An acidic loop lying beside hydrophobic side chains asks a binder to satisfy charges, pair with exposed backbone and cover nonpolar surface all at once. That was the problem posed by this site on a DUF3224 domain-containing protein from Sphaerobolus stellatus. All structures and binding effects described here were predicted rather than measured.

Target sequence: MSSTSIKGTISSDPFGSSPTARFIFVMNGKPNGTFVANNNVALTPFKSTSALFTYDEEAALGGTNAYSGTIGAGKFSVTLEDNSTLTADIVGGPADSQSISGSGNWQFALSPH

Starting antibody Fv: VH: QVQLVQSGAEVKKPGSSVKVSCKASGGSISNINISWVRQAPGQGLEWMGWILNAYRRTNYAQKFQGRVIITADESSNTAYMELNSLKSEDTAVYYCAKLRAWVSLKSGKITSLSITIWGQGTMVTVSS VL: DIVLTQTPLSLPVSLGDQASISCRSSQSLTSSSGNSYVHWYLQKPGQSPKLLIYKTSNRASGVPDRFSGSGSGTDFTLKISRVEAEDLGVYFCSQADSSNSLTFGAGTKLELK

Predicted complex (target, then binder):
Amino acid sequence: MSSTSIKGTISSDPFGSSPTARFIFVMNGKPNGTFVANNNVALTPFKSTSALFTYDEEAALGGTNAYSGTIGAGKFSVTLEDNSTLTADIVGGPADSQSISGSGNWQFALSPH
Amino acid sequence: QVQLVQSGAEVKKPGSSVKVSCKASGGSISNINISWVRQAPGQGLEWMGWILNAYRRTNYAQKFQGRVIITADESSNTAYMELNSLKSEDTAVYYCAKLRAWVSLKSGKITSLSITIWGQGTMVTVSS
Amino acid sequence: DIVLTQTPLSLPVSLGDQASISCRSSQSLTSSSGNSYVHWYLQKPGQSPKLLIYKTSNRASGVPDRFSGSGSGTDFTLKISRVEAEDLGVYFCSQADSSNSLTFGAGTKLELK
């Protein structure tokens, strides 16, 4: 069993003072991948420049991916349907840890072959 | 959660065409990749083609090339499969199904496709 | 063209038995990344197929741990450690080739003795 991690940024979208359900993870490097997500409930704004996407060799990068996990107390951790994960130490977010769930879509500048 | 609901059963004459619809809920069709698979009575599963809406690509099984047209309509949130020049051997249950594309981040290539959610099926009977 | 050959085509069992189903590919299913992928579906009588195992060995959400998948190259196996009544039906293996065309095996009917 092997896993690989890609660093990136994660942020509420838009990032501001009002809670929002939408957040975006952007991979650093190439190919540039973006996970555009909508949580089932609005979340206190959060961000991180050191988020990690962890996956086993390949990831389910096309189309919709559901996720569930936790956010709060300075941490963000979700598991996607394919058992890949997005994790981060965050600025903002809820003061106490709470569960979250939702779905998102992977987008790439170039279509996979 | 995505769900796929298909149009009702159809009875067709040889030489005619059928267009089966597949309405998505729980997500936008533009982000849902769809495969069409058929199953003749008492037989196995036969792939017909797919539309990778997330990547704006289509592919058809060679057997159906020239006879099948797979499309999606964002305004109705519905995918379609049209099969032309029907023959009696086209009698089958036709499924639409959500695809998950597995991609290597190193190569940028699709390395496999799995089906995660199936529609309920649409029986198409071709008889004279 | 890739052909997936399933054996046996019919597998009579008693409840509580271990069951093993083979899927053999006419060509190696190893991708350019070095991974081998077969997916398994169960079709119960009168129902649509459902995903059971993806990427050879990963159970889909809600699939009991008595199901396991293994294999590489041309030889793949689905095992059920203790067959239950709800496991009866037809099992199909599937793969995608280098052109991303899908192929299914002919199916294995798991049925009571």

Binder residues carry H: or L: for the heavy or light chain, and unprefixed residues are the target's. Numbering is sequential along each chain.

## Variant 1: H:S104N

H:Ser104, in CDR-H3, only grazed Glu58. Asparagine was predicted to be harmless but no better, and the parent sequence stood. It brushed Glu57 and Glu58, probably too lightly to matter, although H:Tyr55 lost its hydrogen bonds to target backbone.

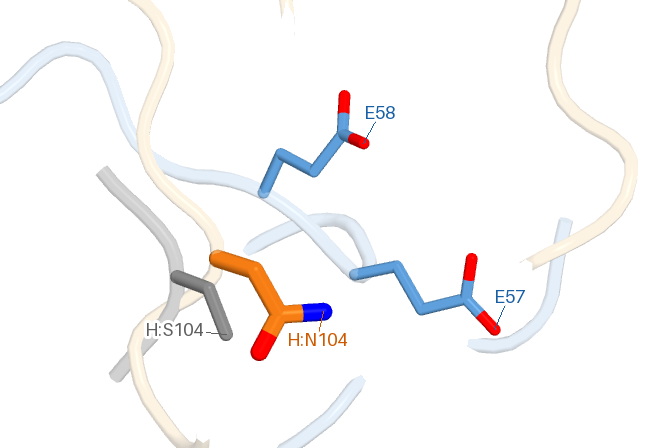
H:S104N near Glu57 and Glu58, with the old side chain gray, the new one orange and target residues blue. The close-ups each come from a single predicted structure, whose polar contacts are dashed; some don't hold up in repeat predictions, and the text doesn't count them.

## Variant 2: H:A101V

H:Ala101 in CDR-H3 paired backbone to backbone with Leu61. With valine, predicted affinity rose sharply, and this became the parent sequence.

Valine kept that bond, while contacts shifted elsewhere. H:Asn33 bonded to the Gly62 backbone, H:Tyr55 and H:Val103 traded Pro112 for Leu110 and Phe108 respectively, and H:Arg57 released Pro112. A β-branched residue may have steadied the loop's extended backbone.

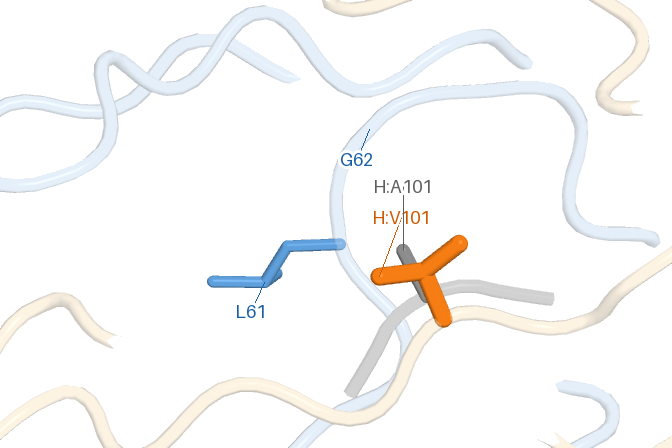
H:A101V beside Leu61 and Gly62.

## Variant 3: H:R57T

In CDR-H2, H:Arg57 rested against Leu110. Threonine was predicted to be very harmful. It made no lasting target contact, suggesting that arginine's length was needed to reach the leucine.

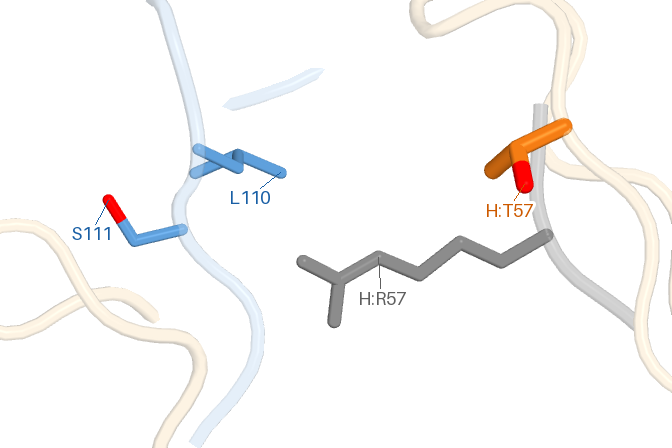
H:R57T with Leu110 and Ser111.

## Variant 4: H:R100N + H:S107I

Within CDR-H3, H:Arg100 lay against Ala60 and formed a salt bridge with Glu81, while H:Ser107 hardly reached Ser111. Predicted affinity held steady, and the pair was not kept. H:Asn100 retained only Ala60, and the H:Ile107 backbone bonded to Ser111. Either the salt bridge was worth little or new contacts offset its loss.

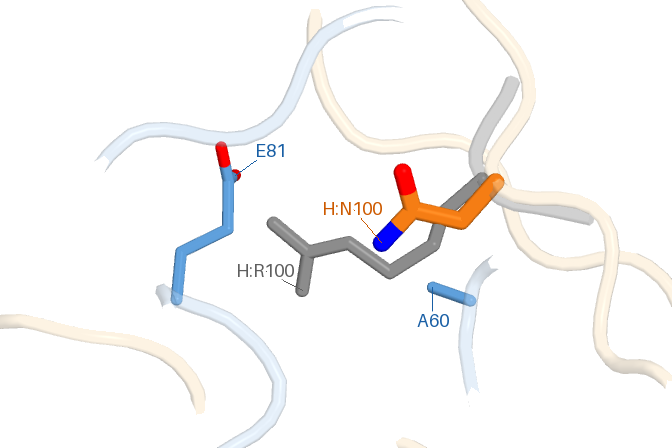
H:R100N beside Ala60 and Glu81.

## Variant 5: H:A54S + H:Y55F

In CDR-H2, H:Ala54 touched Gly62, while H:Tyr55 contacted Gly62 and Leu110 and hydrogen-bonded to the Leu61 and Gly62 backbone. Together the changes were predicted to be harmful.

H:Ser54 bonded to the Gly63 backbone, and H:Phe55 settled against Leu61, Phe108, Ser111 and Pro112. The bonds from H:Asn31 and H:Asn33 to target backbone disappeared, a plausible cost that this variant alone could not assign to either change.

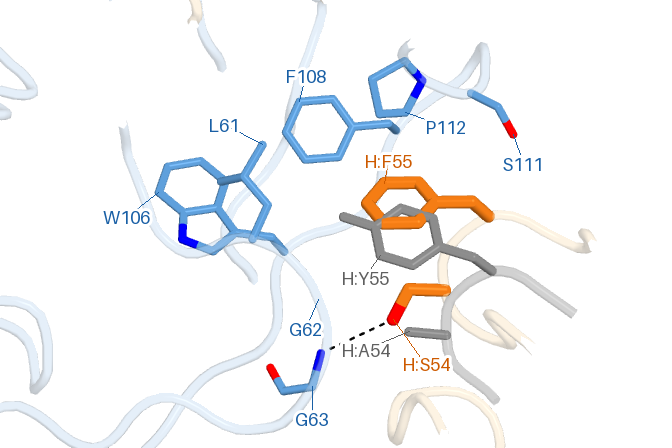
H:A54S + H:Y55F among Leu61, Gly62, Gly63, Phe108 and Pro112.

## Variant 6: H:N31Y + H:L105F

H:Asn31 in CDR-H1 touched Asn105 and bonded through its backbone to Thr64. H:Leu105 in CDR-H3 sat among the target's Ile6, Met27, Pro31, Tyr55, Leu61 and Phe108. Predicted affinity fell steeply.

Both replacements kept those contacts and H:Phe105 added Phe53, but L:Lys55 lost its salt bridge to Glu58. Extra bulk at either position may have disturbed the fit.

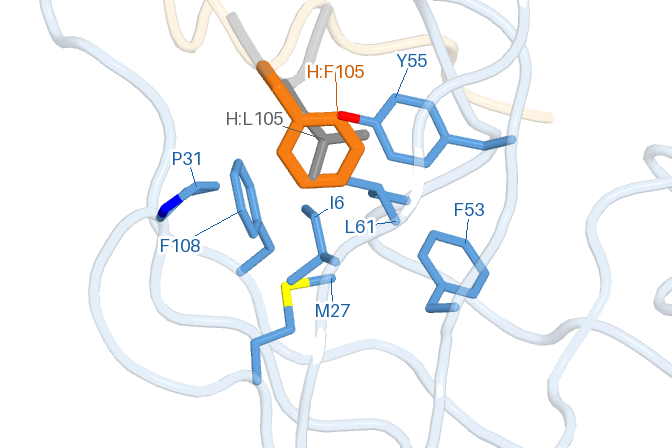
H:L105F amid the target's Met27, Phe53, Tyr55, Leu61 and Phe108.

## Variant 7: H:Y55F

This change only removed the hydroxyl from H:Tyr55, which had bonded to the Leu61 and Gly62 backbone. It was predicted to be helpful and entered the parent sequence.

The ring lay against Leu61, Gly62 and Leu110, so nonpolar packing apparently served better than burying a polar group. By comparison, H:A54S became the likely liability in variant 5.

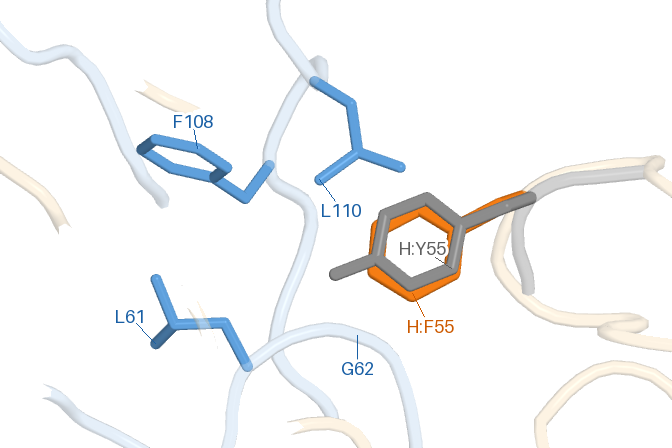
H:Y55F with Leu61, Gly62, Phe108 and Leu110.

## Variant 8: H:L105A

H:Leu105 occupied the hydrophobic cluster around Met27, Leu61 and Phe108. On shortening it to alanine, predicted affinity fell. Only its contact with the target's Tyr55 survived, so lost nonpolar burial was the probable cause.

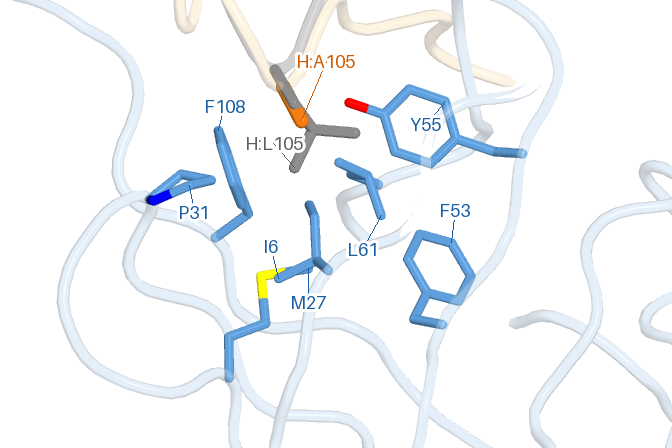
H:L105A amid the target's Ile6, Met27, Pro31, Tyr55, Leu61 and Phe108.

## Variant 9: H:G108D + H:T111S

Further along CDR-H3, H:Gly108 shared a backbone hydrogen bond with Ser111, and H:Thr111 leaned on Glu58. Predicted affinity rose, and both changes joined the parent sequence.

H:Asp108 kept the bond, contacted Phe108 and Ser111, and formed a salt bridge with Lys30. H:Leu105 also engaged Lys30, leaving Ile6 and Pro31, while H:Ser111 still touched Glu58. The new charge pair is a reasonable explanation, but neither change was tested alone.

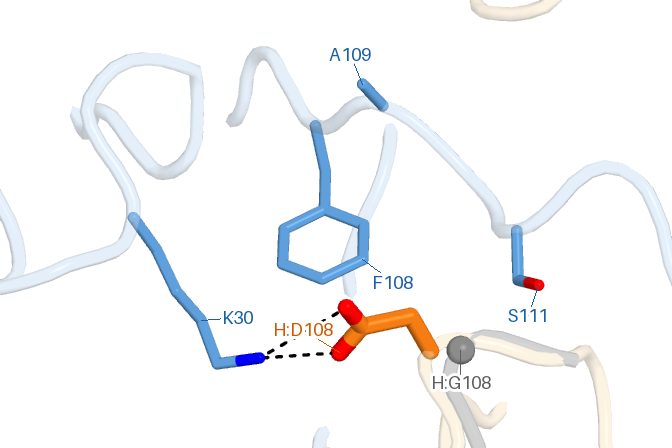
H:G108D with Lys30, Phe108, Ala109 and Ser111.

## Variant 10: H:I32L + H:S107A

H:Ile32 in CDR-H1 made only glancing contact with Thr64, as did H:Ser107 with Ser111. The pair was predicted to be strongly harmful.

H:Leu32 remained marginal and H:Ala107 had no stable partner, so direct contacts explained little. Altered loop shape is possible, since H:Trp102 lost Glu58, H:Val103 lost Phe108 and H:Leu105 lost its bond to Lys30.

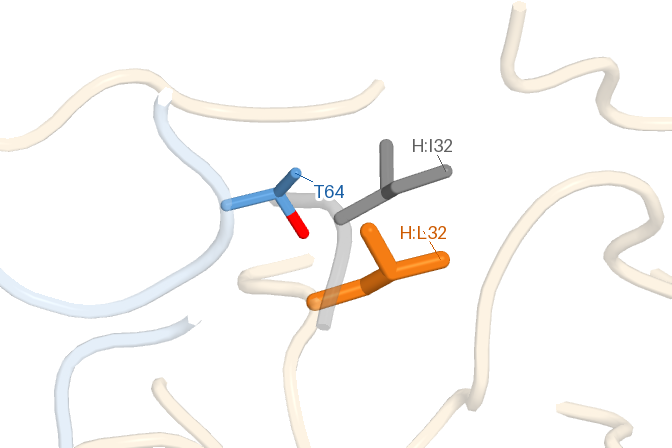
H:I32L near Thr64.

## Variant 11: L:N35I + L:K55Q

L:Asn35 in CDR-L1 skimmed Glu57 and Glu58. L:Lys55 in CDR-L2 bonded to the Asp56 and Glu58 backbone and formed a salt bridge with Glu58. A large fall in predicted affinity followed.

H:Ile35 was not involved; it was the light chain's new L:Ile35 that pressed against both glutamates, while L:Gln55 scarcely reached Glu58. Removing a positive charge and adding a nonpolar group could each have suited this acidic stretch poorly.

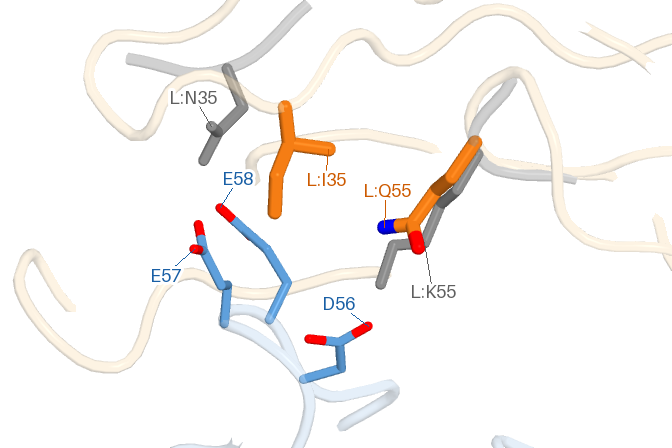
L:N35I + L:K55Q near Asp56, Glu57 and Glu58, with the old binder laid onto the new pose.

## Variant 12: H:S107T

H:Ser107 lay just within reach of Ser111. Threonine left predicted affinity about level and was not carried forward. Its contact was equally faint, consistent with a peripheral position.

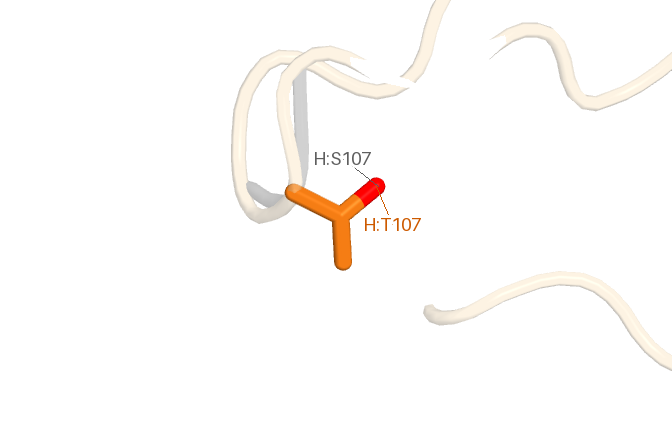
H:S107T, with no target residue close enough to draw.

## Variant 13: H:N33S + H:V103I

H:Asn33 in CDR-H1 bonded to the Gly62 backbone. H:Val103 in CDR-H3 paired with the Ala59 backbone and covered Leu61, Phe108 and Leu110. These changes were predicted to be very harmful.

H:Ser33 lost the bond, and H:Ile103 kept Ala59 and Leu61 but left Phe108 and Leu110. Serine may have been too short, isoleucine too large, or both.

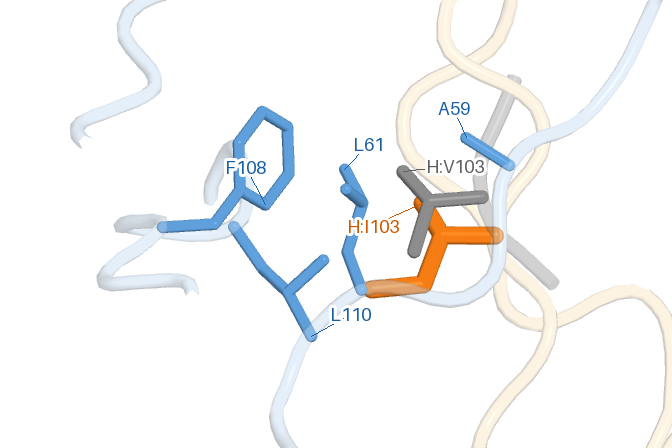
H:V103I with Ala59, Leu61, Phe108 and Leu110.

## Variant 14: H:A54S + H:V101I

H:Ala54 sat against Gly62, and H:Val101 paired with the Leu61 backbone. Predicted affinity fell sharply. Both contacts persisted, but H:Asn33 lost its bond to Gly62, as in the other variant containing H:A54S. That recurrence casts suspicion on serine, though isoleucine may also have crowded the loop.

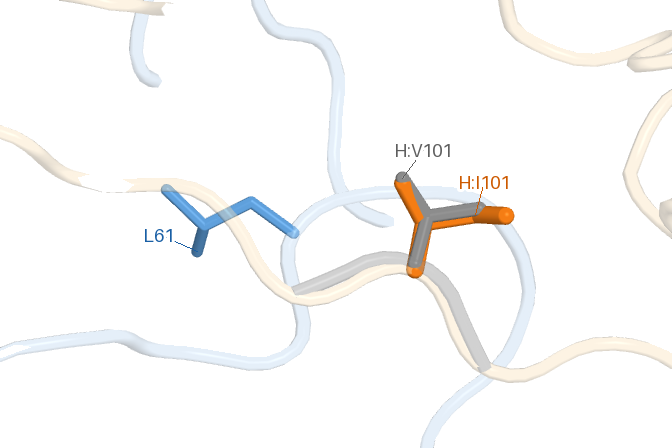
H:V101I beside Leu61.

## The resulting design

The best design, variant 9, combined H:Y55F + H:A101V + H:G108D + H:T111S. Its predicted affinity stood far above the start, and its interface was modelled with confidence.

Final sequence: VH: QVQLVQSGAEVKKPGSSVKVSCKASGGSISNINISWVRQAPGQGLEWMGWILNAFRRTNYAQKFQGRVIITADESSNTAYMELNSLKSEDTAVYYCAKLRVWVSLKSDKISSLSITIWGQGTMVTVSS VL: DIVLTQTPLSLPVSLGDQASISCRSSQSLTSSSGNSYVHWYLQKPGQSPKLLIYKTSNRASGVPDRFSGSGSGTDFTLKISRVEAEDLGVYFCSQADSSNSLTFGAGTKLELK

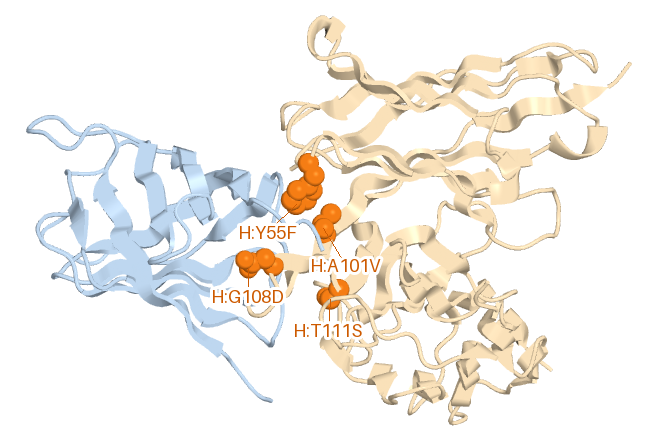
The final complex, with the target pale blue, the binder pale orange and side chains that differ from the start as orange spheres.

The predictions favored a CDR-H3 that paired with the Ala59 and Leu61 backbone through H:Val103 and H:Val101, laid H:Trp102 along the same loop and filled the hydrophobic cluster with H:Leu105. Nearby, they favored small H:Ala54, nonpolar aromatic H:Phe55, long H:Arg57 and hydrogen-bonding H:Asn33. Complementary charges appeared useful, with L:Lys55 facing Glu58 and H:Asp108 facing Lys30, although that evidence came from paired changes.

They disfavored shortening H:Arg57 or H:Leu105 and, probably, replacing H:Ala54 with serine. Pairs that enlarged H:Val101, H:Val103 or H:Leu105, or neutralized L:Lys55, also fared badly, as did the seemingly conservative H:I32L + H:S107A.